# Side-chain changes in a minibinder against an archaeal GTP-binding protein

An aspartate flanked by two valines lies on a strand of the target, an archaeal GTP-binding protein, placing a negative charge amid hydrophobic side chains. The starting design, an 81-residue minibinder, meets this site mainly with its own strands. All structures and outcomes here are computed, and none is measured experimentally.

Target sequence: MQIPTVKISLVGNGRVGKSSIRSMLEGTPAPNGATIGVDVGKFSDEDLKAAIFDLGGQARFQSLWNDFMKGSKLVMLVTDSSREDVERAKKIADNLQRMKGAKIIAIANKQDEANKLNATQVEKILGMKTYPMVATESTRRNAMISIIKENLTD

Starting design: QLRYFIRRNKDSAIDYVSISNSGRAVGRVKPSTRLSDDELIDEFRRLIAEYIPDNVTVSYEILRIDGIRYVIGKLTPRPDQ

Here is the predicted structure of the unmutated complex.
Amino acid sequence: MQIPTVKISLVGNGRVGKSSIRSMLEGTPAPNGATIGVDVGKFSDEDLKAAIFDLGGQARFQSLWNDFMKGSKLVMLVTDSSREDVERAKKIADNLQRMKGAKIIAIANKQDEANKLNATQVEKILGMKTYPMVATESTRRNAMISIIKENLTD
Amino acid sequence: QLRYFIRRNKDSAIDYVSISNSGRAVGRVKPSTRLSDDELIDEFRRLIAEYIPDNVTVSYEILRIDGIRYVIGKLTPRPDQ
Repeated sequence: MQIPTVKISLVGNGRVGKSSIRSMLEGTPAPNGATIGVDVGKFSDEDLKAAIFDLGGQARFQSLWNDFMKGSKLVMLVTDSSREDVERAKKIADNLQRMKGAKIIAIANKQDEANKLNATQVEKILGMKTYPMVATESTRRNAMISIIKENLTD
Repeated sequence: QLRYFIRRNKDSAIDYVSISNSGRAVGRVKPSTRLSDDELIDEFRRLIAEYIPDNVTVSYEILRIDGIRYVIGKLTPRPDQ
């Protein structure tokens, strides 16, 4: 019997590291530049098969997020943890809170860089459970998988 | 040269098509269609054909999630390039 594939969507403004999270999970090289359009990565392990929908963050792509997020069990709002991006992401976070059937969390990315809000600060601003991440560090892959599994068990 | 885009196809069984800068094409399949996986791949190939350079090959698969199908194309430069 095959394990059903779970849909996971990555949303967020451009250049926050969404595609680095997808790349980390897939085990592929980190992409250059912001995602244009929609991309899909896959990963699996012993008890999870997941499709990662990486939704382009530029304004011209955001009109498609609702259509491509349908059926997601988990939606991860990715921010680069700068105050400017976290404040811009608040509007996205408010819209996501109205979704049904999906768990919504935030990823406070780029925690290795200076002048970033920590996960607790980001959580307070966005109003959703928030995890720290450094998506360019491949050694964080297991931590990313653990975050995903923790939020799929409900 | 690869062209990256996203397009709504209201009258197709594949109602959205995207070609990303990561070298993957994605098509979302209307749940109501009765087309087979092979027919969907043929439709998807037709929808993206004008955007695929002659020196690029595309391999296709169907991804199923909770009864919804997606057509995934992986774009690869030809080996002789």

Every change is in the binder, and each candidate is built on and compared with the running best.

## 1. E61D and Y70Q

With E61D and Y70Q, the candidate ranks far worse and has no reliably modelled binding position. The binder's Glu61 had formed a salt bridge with target Lys42, while Tyr70 hydrogen-bonded to target Lys7 and lay against target Phe53. Aspartate's shorter reach and glutamine's lack of a ring may both matter.

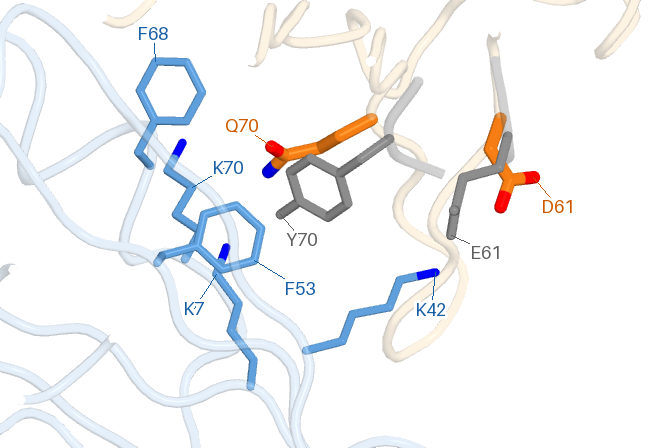
Y70Q and E61D near target Lys7, Lys42 and Phe53, with old side chains gray, new ones orange and target residues blue. The close-ups each come from a single predicted structure, whose polar contacts are dashed; the text goes by what most predictions agree on, which may be fewer bonds.

## 2. I6T and R28I

Together, I6T and R28I outperform the start in silico, giving a new running best. Position 6, on the first strand, trades contacts with target Val38, Phe61 and Leu64 for one with Phe68. Ile28 keeps the arginine's contact with target Phe68 but loses its backbone hydrogen bond to Asp67. A compact hydrophobic side chain plausibly suits that ring, although neither change is isolated.

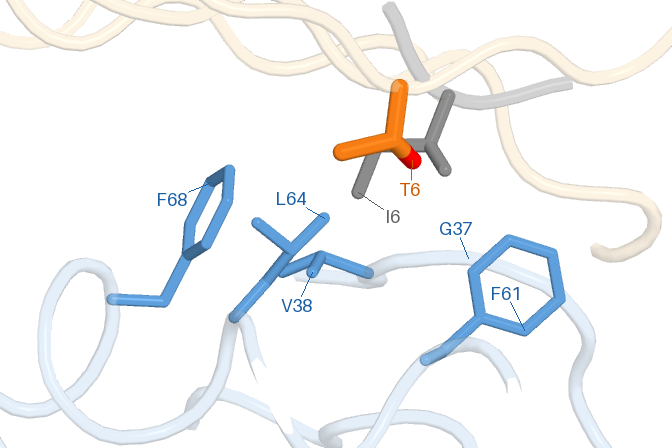
I6T beside target Val38, Phe61, Leu64 and Phe68.

## 3. D42A and I72L

The candidate carrying D42A and I72L ranks better and becomes the running best. Position 42, in a binder helix, has no lasting target contact either way, and Leu72 rests on target Val40 as isoleucine did. The contacts do not explain the gain.

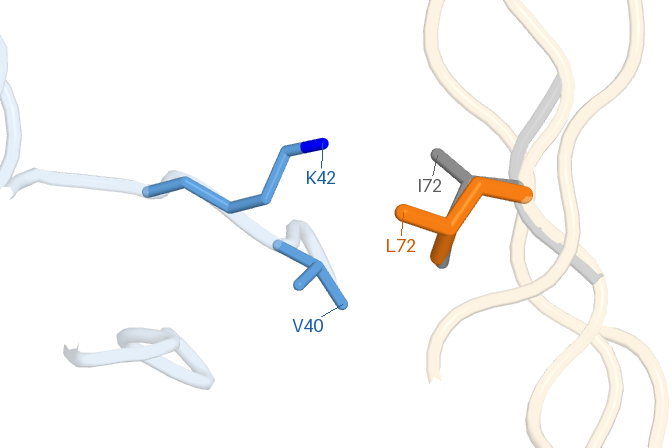
I72L near target Val40 and Lys42.

## 4. E61A and I65L

E61A with I65L is predicted to weaken binding greatly, leaving the binder's placement uncertain. Alanine cannot form the salt bridge to target Lys42. Leucine branches differently from Ile65, which had fitted against target Thr5, Val6 and Lys7. Either change could be responsible.

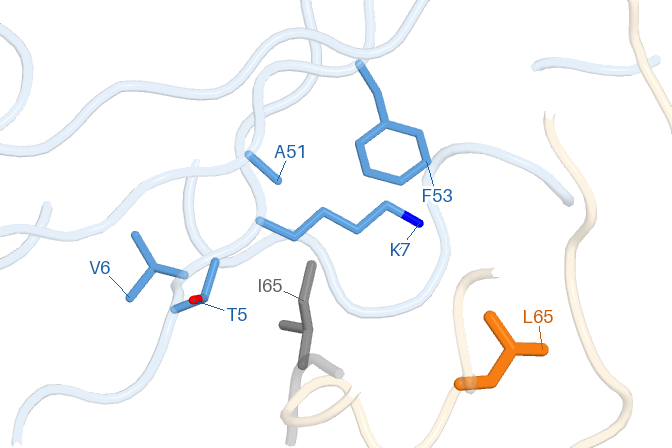
I65L laid onto the earlier design's pose, near target Thr5, Val6 and Lys7.

## 5. T6V and V26W

Combining T6V and V26W yields a candidate that ranks far worse. The binder's Thr6, by now touching target Phe61, Leu64 and Phe68, gives way to a valine with no lasting contact. Trp26, on the third strand, retains target Val38 and Val40, reaches Phe53 and Phe68, and hydrogen-bonds to the Val38 backbone. Binder Leu72 loses target Val40, suggesting that the large ring displaces neighboring contacts.

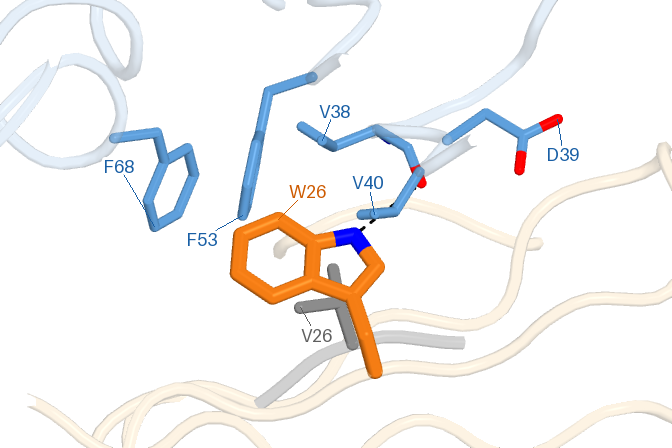
V26W among target Val38, Val40, Phe53 and Phe68.

## 6. N21D, I65S and Y70F

N21D, I65S and Y70F together underperform in silico. The binder's loop residue Asn21 had hydrogen-bonded to the backbone of target Ala34 and Ile36. Aspartate loses those bonds and sits near target Asp39, a likely repulsion. Ser65 exchanges some packing for backbone hydrogen bonds to target Lys7 and Gly71. Phe70 keeps target Phe53 but lacks the hydroxyl that bonded to Lys7.

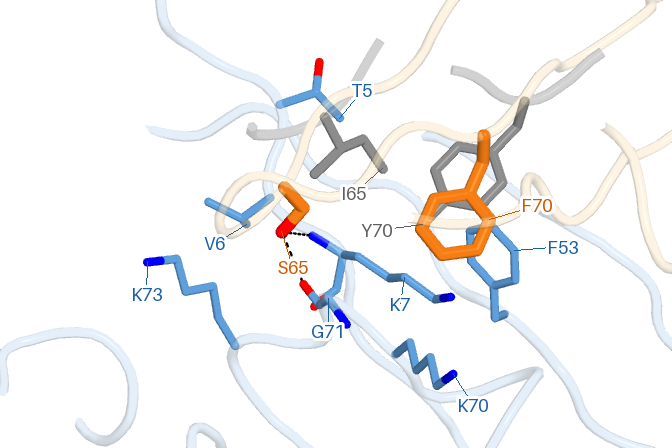
I65S and Y70F near target Thr5, Lys7, Phe53 and Gly71.

## 7. S18P and Y70H

A large predicted weakening of binding follows S18P and Y70H. Ser18, on the binder's second strand, had touched target Val38 and hydrogen-bonded to its backbone. Proline does neither and may distort the strand, since binder Tyr16 also loses target Asp67 and Phe68. His70 preserves the bond to target Lys7 and the contact with Phe53.

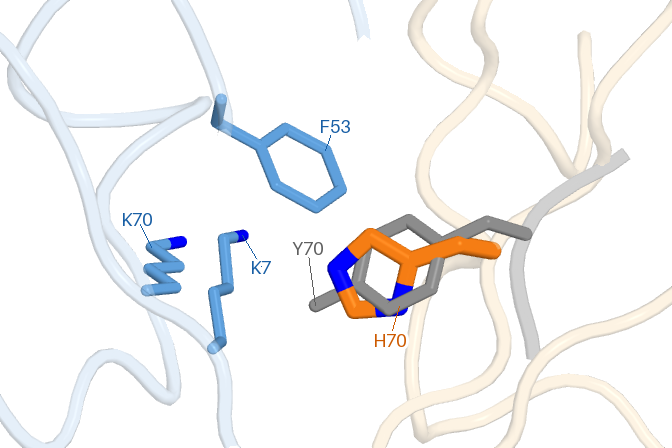
Y70H beside target Lys7 and Phe53.

## 8. N21L, R24E and I28V

This candidate, with N21L, R24E and I28V, ranks worse. Leu21 keeps a main-chain bond to target Ile36 but has no side-chain amide for the target's loop. Arg24 had formed salt bridges with target Glu26 and Asp39 and bonded to the Val40 backbone. Glutamate loses these and brings a probably unfavorable charge beside Asp39. The shorter Val28 no longer reaches target Phe68.

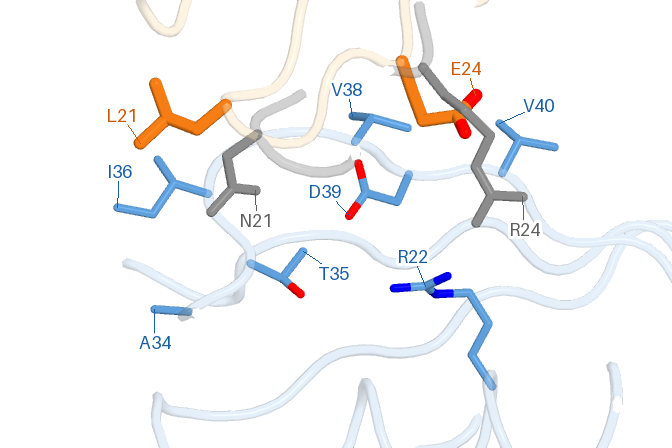
R24E and N21L near target Arg22, Ala34, Ile36 and Asp39.

## 9. E61K, L63M and R64S

Binding is predicted to weaken with E61K, L63M and R64S, all on the fourth strand. Lys61 replaces the salt bridge to target Lys42 with a pairing of like charges, the most evident liability. Met63 settles against target Ala51 and Phe53, where leucine made only glancing contacts nearby. Ser64 gives up a marginal contact with target Thr5.

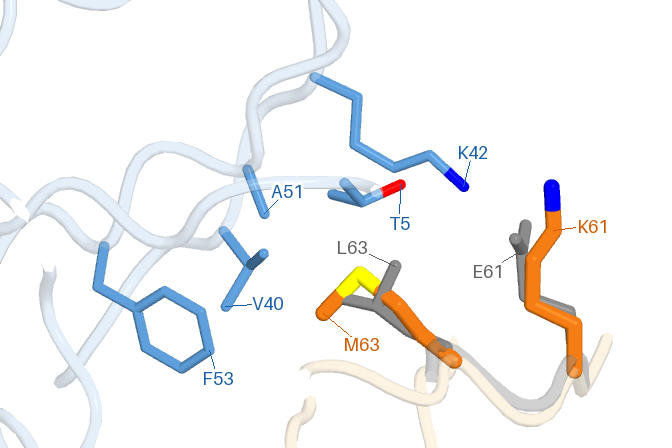
L63M and E61K near target Lys42, Ala51 and Phe53.

## 10. T6P and S18A

T6P paired with S18A ranks worse. Pro6 only grazes target Leu64, whereas threonine met Phe61, Leu64 and Phe68. Ala18 still touches target Val38 but loses the hydrogen bond to its backbone. Binder Asn21 also loses its main-chain bond to target Ile36, so the disturbance appears to spread.

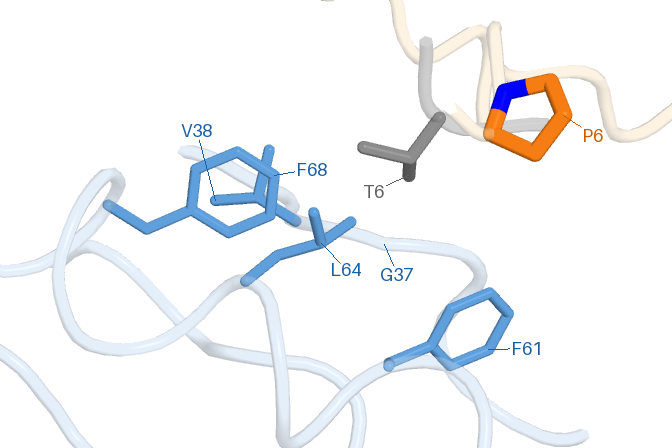
T6P near target Phe61, Leu64 and Phe68.

## 11. R24K and E61V

The R24K and E61V candidate underperforms by a wide margin in silico, with no dependable model of the complex. Valine removes the charge facing target Lys42. Lysine stays positive but may be unable to span target Glu26, Asp39 and the Val40 backbone as arginine's broader head did.

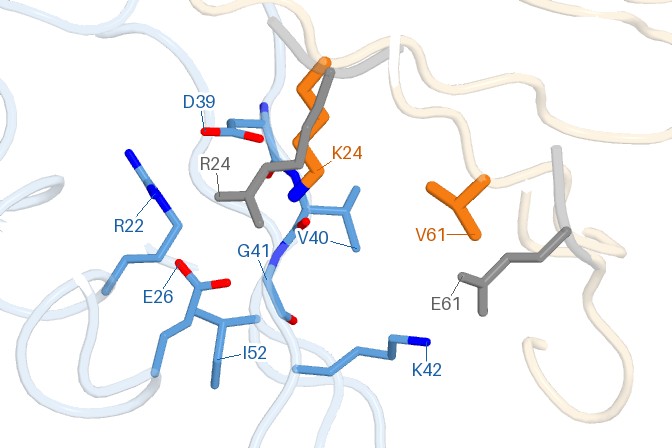
R24K and E61V laid onto the earlier design's pose, near target Glu26, Asp39 and Lys42.

## 12. S18D and Y70H

With S18D and Y70H, the design ranks far worse. Asp18 keeps the backbone bond to target Val38 and adds contacts with Gly37 and Phe68, but a charge in these hydrophobic surroundings is probably costly. His70 again holds target Lys7 and Phe53, though with less packing on Lys7 than tyrosine. Because Y70H also occurs in candidate 7, it could contribute to both declines.

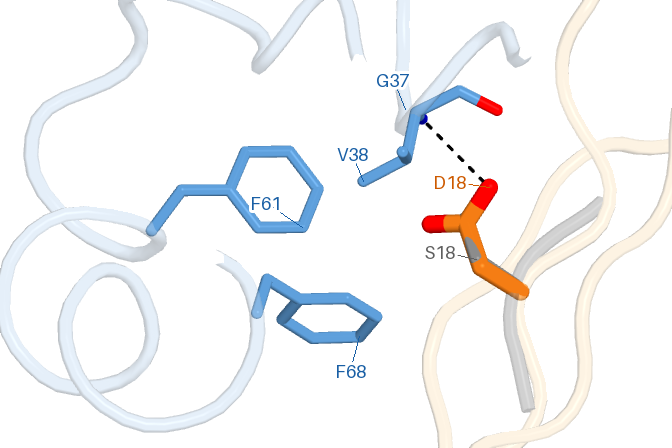
S18D among target Gly37, Val38, Phe61 and Phe68.

## 13. V26Y and I65L

V26Y and I65L are predicted to weaken binding sharply. Tyr26 adds target Phe53 to the valine's contacts with Val38 and Val40, while Leu65 trades target Val6 for Phe53. Binder Ser18 no longer rests on target Val38. As with tryptophan, a ring at position 26 may crowd the interface.

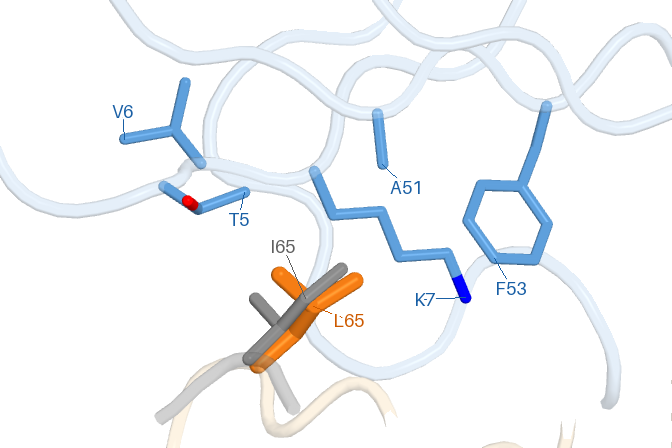
I65L near target Thr5, Val6, Lys7 and Phe53.

## 14. V26F, E61D and L72Y

The combination of V26F, E61D and L72Y underperforms in silico. Phe26 gains target Phe53 but loses Val38, as does binder Ser18. Tyr72 shifts from target Val40 to Lys42, and Asp61 forms no salt bridge with that lysine. The extra methylene of glutamate seems necessary to reach it.

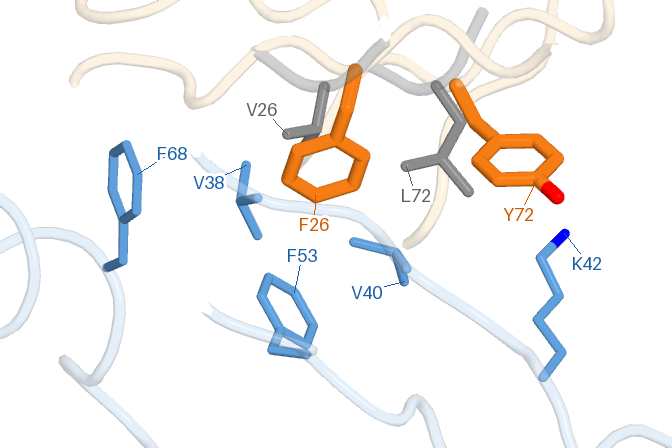
V26F and L72Y near target Val38, Val40, Lys42 and Phe53.

## 15. L2F, Y4P and Y16L

L2F, Y4P and Y16L jointly rank better and are carried into the running best. Position 2 has no lasting target contact, and Pro4 touches target Ile36 as tyrosine did. Leu16 stays against target Asp67 and Phe68 without tyrosine's hydrogen bond to Asp67, which now forms a salt bridge with binder Arg8. The smaller leucine may make room for that pairing. Binder Ser20 now hydrogen-bonds to target Asp39, while Ser18 loses its bond to target Val38.

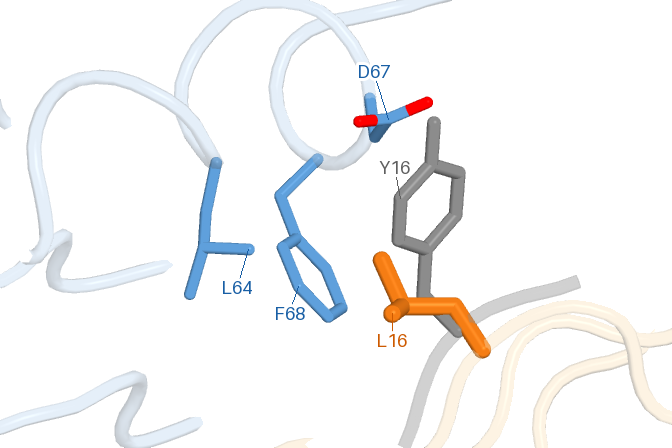
Y16L beside target Leu64, Asp67 and Phe68.

## 16. R8N and S18I

Introducing R8N and S18I gives a far worse ranking. The neutral, shorter Asn8 loses the salt bridge to target Asp67. Ile18 extends the serine's contact with target Phe68 to Gly37, Val38 and Leu64, while binder Thr6 loses target Leu64. The added bulk may simply compete for the same surface.

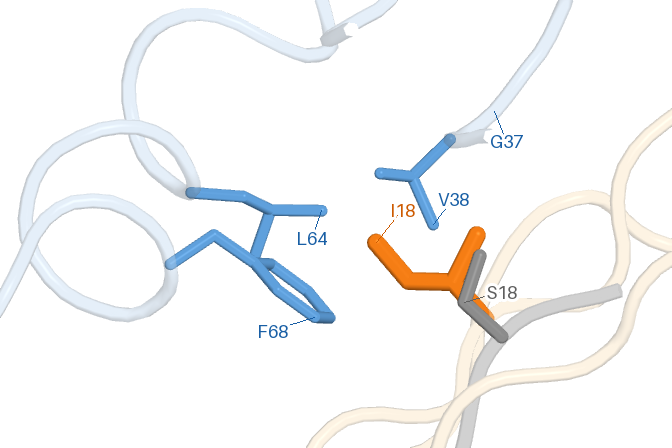
S18I among target Gly37, Val38, Leu64 and Phe68.

## 17. R8N, S18W and N21Q

R8N, S18W and N21Q underperform heavily in silico. The salt bridge to target Asp67 again disappears. Trp18 covers target Gly37, Val38, Phe61 and Leu64 and bonds to the Val38 backbone, but binder Thr6, Ser20 and Val26 lose contacts there. Gln21 only brushes target Ile36, suggesting that its longer side chain misplaces the amide.

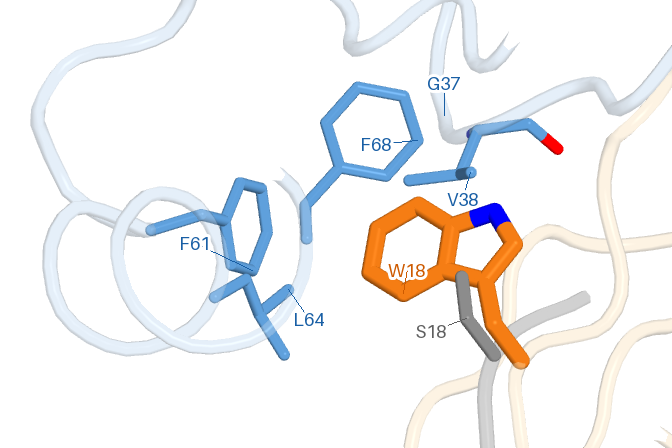
S18W among target Gly37, Val38, Phe61 and Leu64.

## 18. D15G, L16A and S32T

With D15G, L16A and S32T, the candidate ranks about the same, and the running best stands. Positions 15 and 32 have no lasting target contacts. Ala16 keeps target Phe68 but loses Asp67. New contacts from binder Arg8 to target Ser63 and Leu64, and a restored bond from binder Ser18 to target Val38, may compensate.

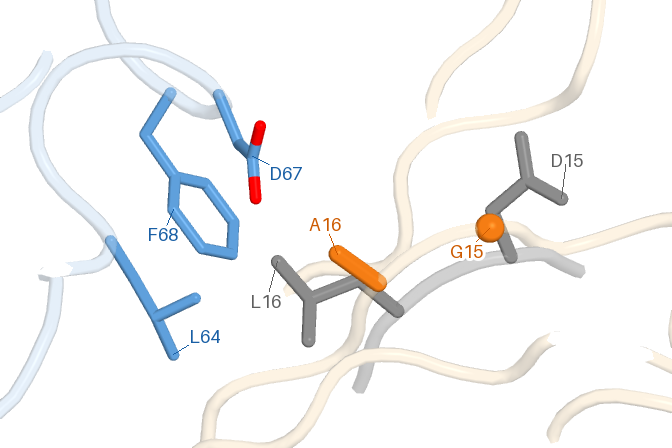
L16A and D15G near target Leu64, Asp67 and Phe68.

## The final design

Candidate 15 is the overall best, carrying L2F, Y4P, I6T, Y16L, R28I, D42A and I72L. It ranks far better than the start, and its interface is predicted with confidence.

Final design: QFRPFTRRNKDSAIDLVSISNSGRAVGIVKPSTRLSDDELIAEFRRLIAEYIPDNVTVSYEILRIDGIRYVLGKLTPRPDQ

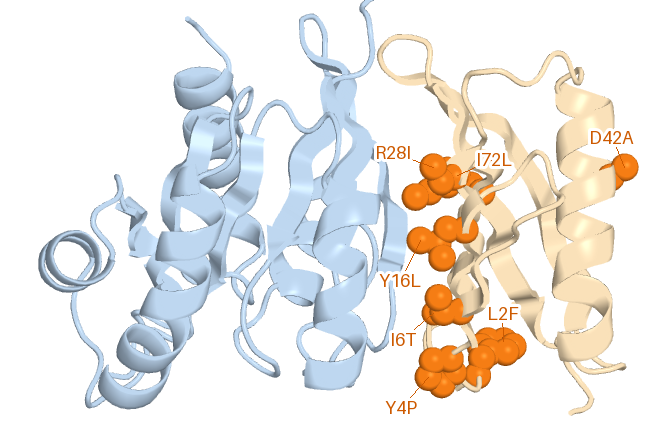
The final complex, with the target pale blue, the binder pale orange and side chains that differ from the start as orange spheres.

## What the target wants from a binder

Since changes always come in groups, these preferences are inferences. The predictions favor long charged side chains at binder positions 8, 24 and 61: arginine facing target Asp67, arginine facing target Glu26 and Asp39, and glutamate facing target Lys42. They also favor asparagine at 21 for the backbone of the target's loop, serines at 20 and 22 for target Asp39, and tyrosine at 70 for target Lys7 and Phe53.

Over the target's hydrophobic surface, the predictions favor modest size. The binder's Val26 and Leu72 meet target Val40, and Ile65 meets target Thr5 and Lys7. Thr6, Ser18, Ile28 and a leucine or alanine at 16 fit around target Leu64 and Phe68.

They disfavor aromatic rings at 26, bulk or charge at 18, proline at strand positions 6 and 18, acids at 21 or 24, and shortening or reversing the charged side chains. Larger residues often touch more of the target, yet the designs they appear in can rank worse as neighboring contacts are lost.